Interviewer: The target is a flagellar synthesis protein from Oxalobacteraceae: MDSHEVLSLYESVADITRQMLDAARVGNWEQLAELESRCSTQVAMIKDGEPSAAMTGVVRERKVKIIRKILEDDRQIRDITEPWMARLTTIMNNASNDRNAAQTNPTS

The starting nanobody, numbered sequentially along its chain, is: QVQLVESGGALVQPGGSLRLSCAASGFTGPPIIMRWYRQAPGKEREWVAGMFALDGVTSYEDSVKGRFTISRDDARNTVYLQMNSLKPEDTAVYYCNVLSSPDYWGQGTQVTVSS

Predicted structure:
Amino acid sequence: MDSHEVLSLYESVADITRQMLDAARVGNWEQLAELESRCSTQVAMIKDGEPSAAMTGVVRERKVKIIRKILEDDRQIRDITEPWMARLTTIMNNASNDRNAAQTNPTS
Amino acid sequence: QVQLVESGGALVQPGGSLRLSCAASGFTGPPIIMRWYRQAPGKEREWVAGMFALDGVTSYEDSVKGRFTISRDDARNTVYLQMNSLKPEDTAVYYCNVLSSPDYWGQGTQVTVSS
Repeated sequence: MDSHEVLSLYESVADITRQMLDAARVGNWEQLAELESRCSTQVAMIKDGEPSAAMTGVVRERKVKIIRKILEDDRQIRDITEPWMARLTTIMNNASNDRNAAQTNPTS
Repeated sequence: QVQLVESGGALVQPGGSLRLSCAASGFTGPPIIMRWYRQAPGKEREWVAGMFALDGVTSYEDSVKGRFTISRDDARNTVYLQMNSLKPEDTAVYYCNVLSSPDYWGQGTQVTVSS
């Protein structure tokens, strides 16, 4: 996998993460869960396919910039979803379908 | 099964330092994003720091920048939070989170900064 393919995968993760943030802001929890699953698939592809050799120069700078966007959007998603998920977990414990992973993986 | 165990919390004086540890088990390799949160009495849990595992790029909540450092030890599969120049407002239960799904939380570790 060359550096353009790797950067494309990082851009895809950033795009999915932004879509997750948009979904969280409007309370579309079903879409959030679906996007999260796709995000995990993309990250697994990067982990398996990224060259072990370090990237340098302009490519490295672009990758770091993309990663910073991912981290910022991830932070905002968690700030929105964490209070809601804690409440949902309490409700589900009373329903005997004892799944403490409600907001992001309700079928776990 | 992935498990998260936070440790290292203590009672410290303002201006003091403390290093928290997060032992993660059940993984075959490093997680994607490693995060620290904290929850002060009567407040919602809030994000403190994050690190992208594959590249080590970090981000911090504004109130802790320059005082806190997130890091990891791949050999021990452990995430750390080094806390310096501690203030009373840093008093909270601290949690790590290393899963793609944010549903799993450990017991946390209590940090108390009292004058």

Designer: Every structure and change in binding here comes from prediction, not measurement.

Interviewer: What do the nanobody mutations L99D and D103N do?

Designer: In CDR3, L99 has no stable partner and D103 grazes target M85. The pair is predicted to improve binding and becomes the reference. The pose shifts and N103 rests against M85, while D99 stays unengaged. Removing the charge beside methionine may help, though neither mutation is tested alone.

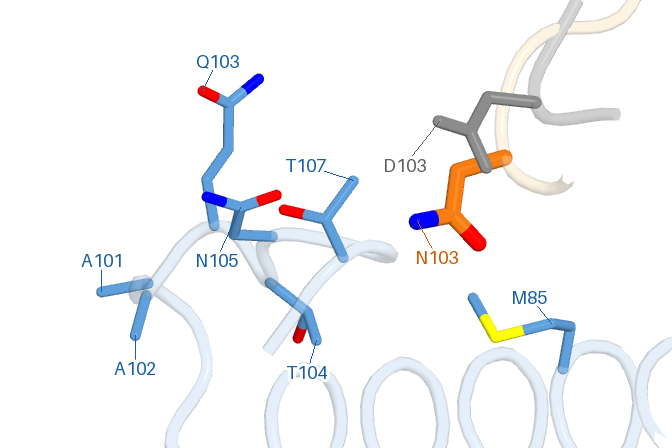
D103N near target M85, with the old side chain gray, the new one orange and target residues blue. Only one of the repeated predictions is pictured each time, with dashes for its possible hydrogen bonds; the text goes by what most predictions agree on, which may be fewer bonds.

Interviewer: What about G29S and I32V in CDR1?

Designer: G29 makes no lasting contact, and I32 lies against target S40 and V43. Affinity is expected to stay about level, so the reference stands. V32 keeps only V43 while S29 brushes S40, apparently an unimportant exchange.

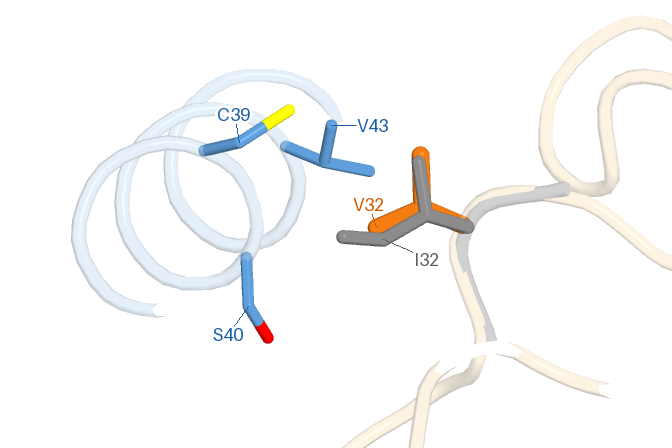
I32V beside target C39, S40 and V43.

Interviewer: And L54E with S100V?

Designer: L54 in CDR2 contacts target I46 and K47, and the backbone of S100 in CDR3 hydrogen-bonds to target R78. This variant is predicted to impair binding and is dropped. V100 finds target M20, E36 and C39, but E54 lands near target E50, and CDR1 loses some packing. Charge repulsion plausibly contributes.

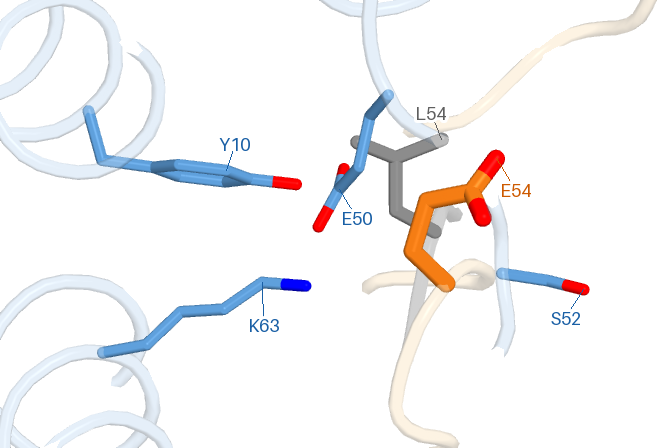
L54E near target Y10, E50 and K63, with the old binder overlaid on the new pose.

Interviewer: How do I32V, D99L, S101R and P102R fare together?

Designer: I32 contacts target S40 and V43, and D99 has no regular partner. S101 skims target E36, and P102 skims target R78, T81 and E82. The combination is predicted to stabilize the complex and becomes the reference. V32 keeps both contacts, the restored L99 meets E36, R101 grazes target E36, S37 and S40, and R102 is unengaged. Binder D55 also gains a hydrogen bond to target Y10. A more positive CDR3 may suit the acidic E36.

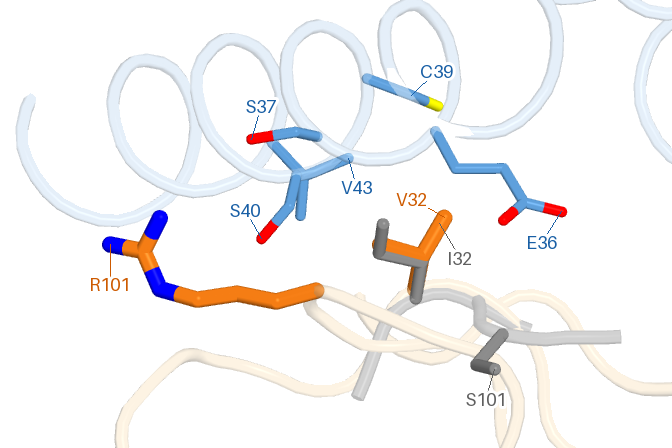
I32V and S101R with target E36, S37, S40 and V43.

Interviewer: What happens with P31L, F52R, S100D and N103I?

Designer: F52 in CDR2 nestles among target Y10, I67, I70 and L71. P31 brushes target V43, S100 brushes target E36 and S40, and N103 hydrogen-bonds to E36. Affinity is expected to be sharply reduced, and the variant is discarded. No reliable pose emerges. Putting arginine in a hydrophobic patch is one likely cost.

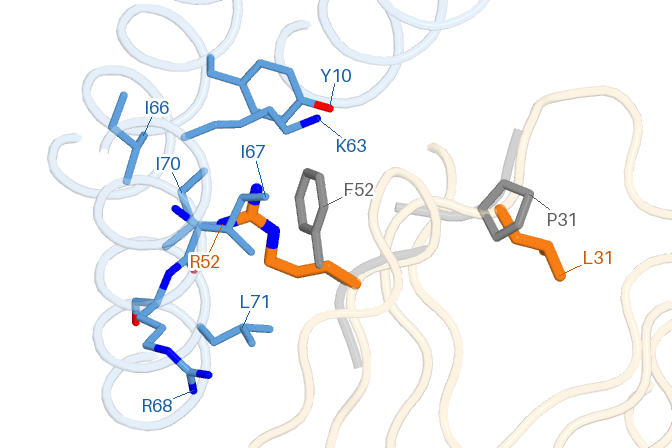
F52R and P31L overlaid on the earlier pose, with target Y10, I67, I70 and L71.

Interviewer: And V57I with Y104F?

Designer: V57 in CDR2 touches target I67 and R68, while Y104 in CDR3 has no consistent contact. These mutations are expected to enhance affinity, and both carry forward. I57 also reaches target V64, F104 remains unengaged, and the R101 backbone gains a hydrogen bond to target S40. Isoleucine's extra carbon probably fills space along the helix.

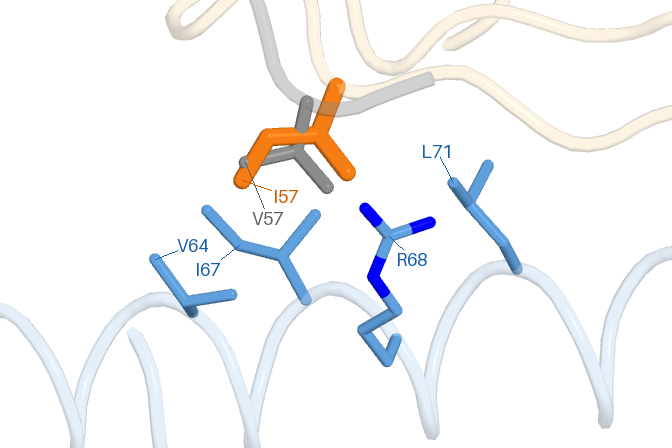
V57I among target V64, I67, R68 and L71.

Interviewer: What about R35M and D55E?

Designer: R35 in CDR1 forms a salt bridge with target D74 and lies against target R78 despite their like charges. D55 in CDR2 pairs with target K63, hydrogen-bonds to target Y10 and touches target I67. The variant is predicted to destabilize the complex greatly, so the reference holds. Its pose is uncertain. Methionine cannot form the salt bridge, and the longer glutamate may fit poorly.

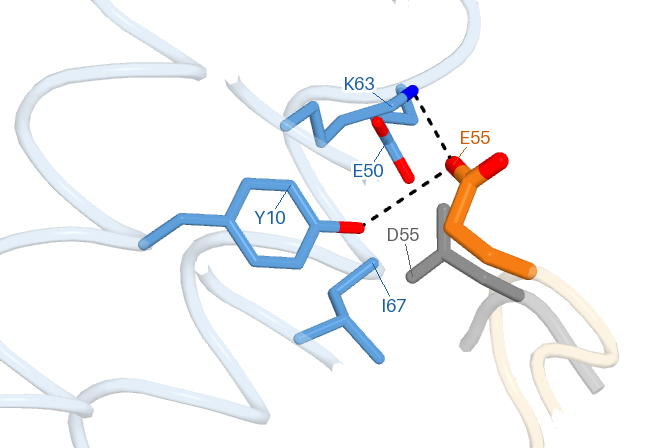
D55E with target Y10, E50, K63 and I67.

Interviewer: How about V32E, I33T, F52M and S59K?

Designer: V32 contacts target C39, S40 and V43, and I33 meets target L71 and D74. F52 sits against target Y10, V13, I67 and I70, and S59 against L71. Binding is predicted to be severely impaired, and none is kept. There is no dependable pose, but adding charge and polarity at largely nonpolar contacts could explain the loss.

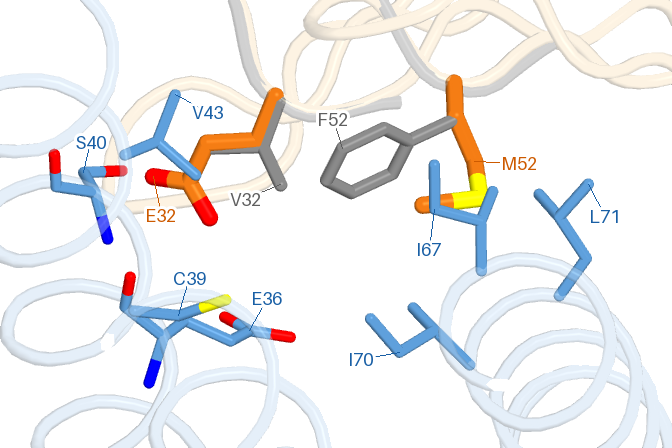
F52M and V32E overlaid on the earlier pose, with target S40, V43, I67 and I70.

Interviewer: What do R35K and I57L do?

Designer: R35 pairs with target D74, and I57 covers target V64, I67 and R68. Predicted binding is essentially unchanged, and the reference stays. K35 preserves the salt bridge and L57 the packing, suggesting that similar chemistry suffices. Elsewhere, new packing may offset lost hydrogen bonds to target Y10 and R68.

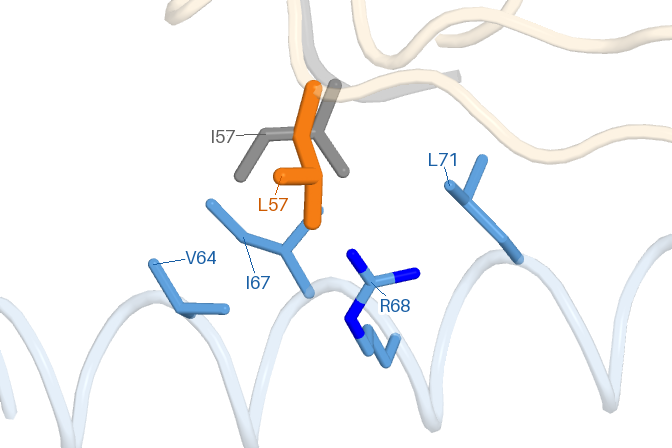
I57L beside target V64, I67 and R68.

Interviewer: And G29S with S59T?

Designer: G29 has no settled partner, and S59 in CDR2 touches target L71. The pair is predicted to improve binding, giving a new reference. S29 stays unengaged, and T59 keeps L71, whose nonpolar side chain may suit the added methyl. Binder P30 gains contact with target K47, and R101 a hydrogen bond to target S37, so the benefit could be indirect.

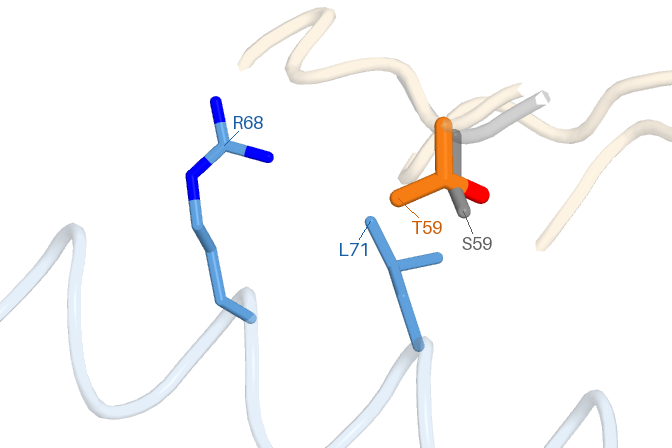
S59T next to target R68 and L71.

Interviewer: What comes of I33M, R35N, L54S and D55W?

Designer: I33 contacts target L71 and D74, and L54 spans target Y10, V43, I46 and K47. R35 and D55 form salt bridges with target D74 and K63. This set is expected to reduce affinity drastically and is rejected. The binder cannot be placed reliably, perhaps because both bridging charges and the leucine's packing go at once.

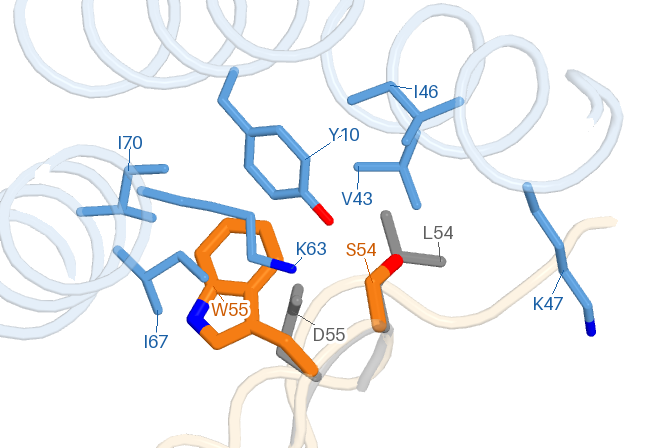
D55W and L54S overlaid on the earlier pose, near target Y10, I46, K47 and K63.

Interviewer: What about R35A and I57W?

Designer: R35 bridges to target D74, and I57 lies along target V64, I67 and R68. The complex is predicted to be strongly destabilized, so neither is retained. No convincing pose remains. Alanine cannot pair with D74, and tryptophan may crowd the helix.

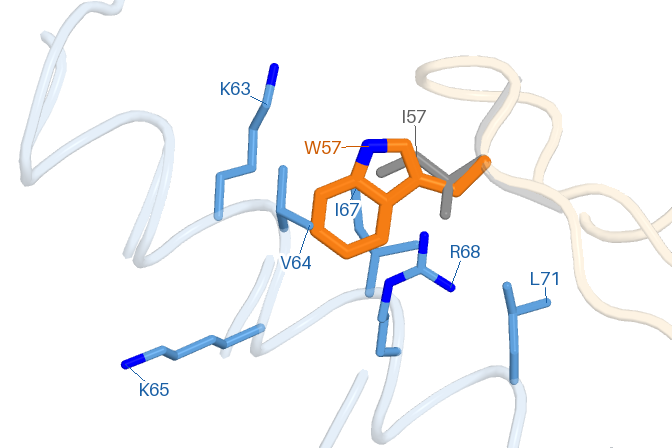
I57W overlaid on the earlier pose, with target V64, I67 and R68.

Interviewer: How do T58Q and R101H fare?

Designer: The T58 backbone hydrogen-bonds to target R68, while R101 hydrogen-bonds to target S37, S40 and T41. The variant is predicted to impair binding and is set aside. Q58 keeps its backbone bond, but H101 only skims target E36, S37 and S40. Those lost hydrogen bonds are the likelier cause.

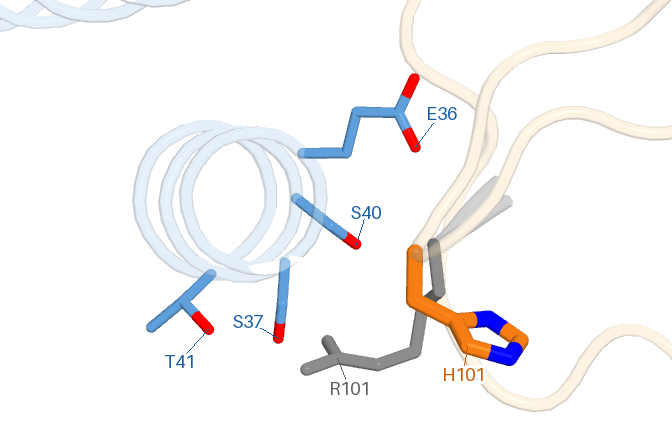
R101H with target E36, S37, S40 and T41.

Interviewer: And V32I with R101S?

Designer: V32 touches target S40 and V43, and R101 bonds to target S37, S40 and T41. The pair is expected to reduce affinity, leaving the reference in place. I32 adds target C39, but S101 makes only glancing contacts. Serine is probably too short to replace arginine's network.

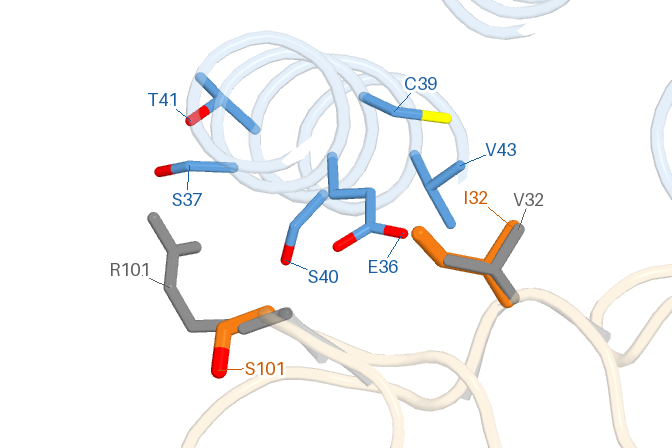
R101S and V32I near target S37, C39, S40, T41 and V43.

Interviewer: What happens with I33Y, R35E, F52M and D55I?

Designer: I33 and F52 share target L71, with F52 also against target Y10, I67 and I70. R35 and D55 pair with target D74 and K63. These mutations are predicted to impair binding severely and are dropped. No trustworthy pose results. E35 would probably repel D74, and I55 has no charge to offer K63.

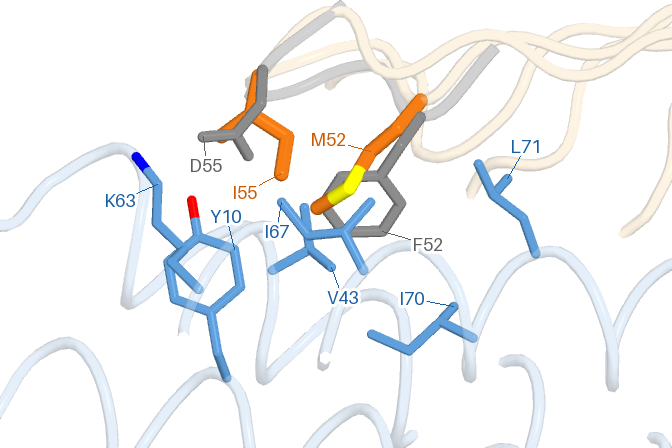
F52M and D55I overlaid on the earlier pose, with target Y10, K63, I67 and I70.

Interviewer: How about L54Y, T58D, R101Y and N103Q?

Designer: L54 covers target Y10, V43, I46 and K47. Hydrogen bonds link T58 to target R68, R101 to target S37, S40 and T41, and N103 to target E36. The variant is predicted to destabilize the complex greatly and is not kept. D58 retains its backbone bond and Q103 switches to target R78, but Y54 holds only K47 and Y101 loses the hydrogen bonds. Both tyrosines may be poorly shaped for their sites.

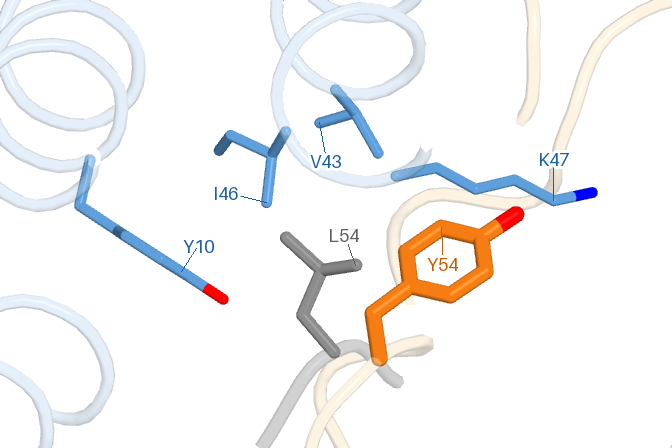
L54Y among target Y10, V43, I46 and K47.

Interviewer: And V32I with R101G?

Designer: V32 rests on target S40 and V43, and R101 bonds to target S37, S40 and T41. Affinity is expected to be greatly reduced, so the reference stands. I32 again adds target C39, G101 keeps just the backbone bond to S40, and binder P30 loses target K47. Only position 101 differs from the V32I and R101S variant, so glycine appears costlier than serine, perhaps by loosening the loop.

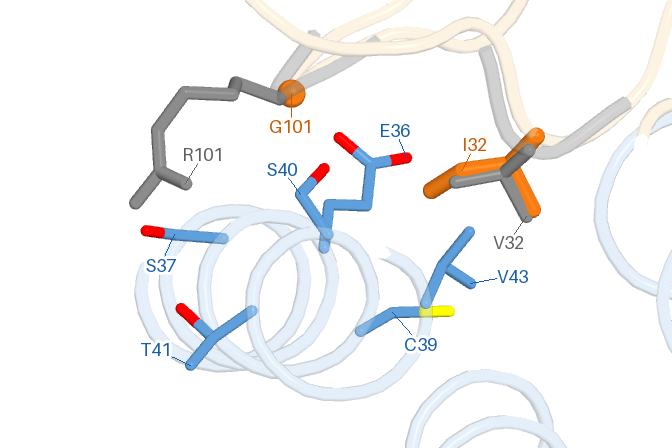
R101G and V32I with target S37, C39, S40, T41 and V43.

Interviewer: Which design comes out best overall?

Designer: The one carrying G29S, I32V, V57I, S59T, S101R, P102R, D103N and Y104F, which together are predicted to improve binding greatly over the start, with a confidently modelled interface: QVQLVESGGALVQPGGSLRLSCAASGFTSPPVIMRWYRQAPGKEREWVAGMFALDGITTYEDSVKGRFTISRDDARNTVYLQMNSLKPEDTAVYYCNVLSRRNFWGQGTQVTVSS

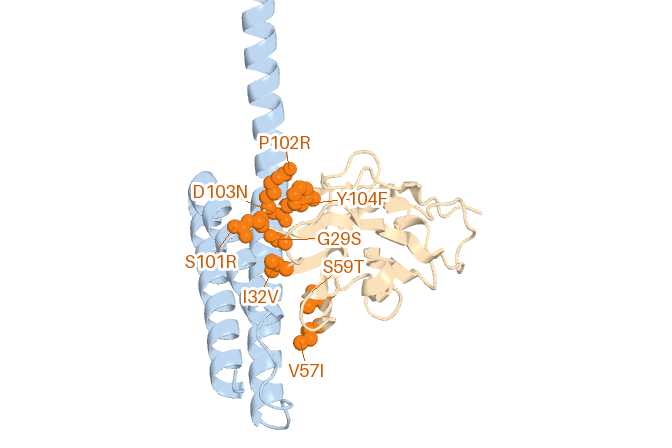
The whole final complex, with the target pale blue, the binder pale orange and side chains that differ from the start as orange spheres.

Interviewer: What does this target want from a binder?

Designer: The predictions favor nonpolar packing against its helices. Binder F52 covers target Y10, I67, I70 and L71, with I33 and T59 also on L71. Binder V32 and L54 meet target V43, and isoleucine or leucine at binder position 57 reaches target V64.

Around that packing, they favor arginine or lysine at binder position 35 for target D74, aspartate at 55 for target K63 and Y10, arginine at 101 for target S37, S40 and T41, and asparagine at 103 for target E36.

They disfavor losing the positive charge at binder position 35, replacing R101, putting charges at 32, 52 or 54, and adding bulky aromatics at 54, 55 or 57. Because the mutations come in groups, most of these preferences remain inferences.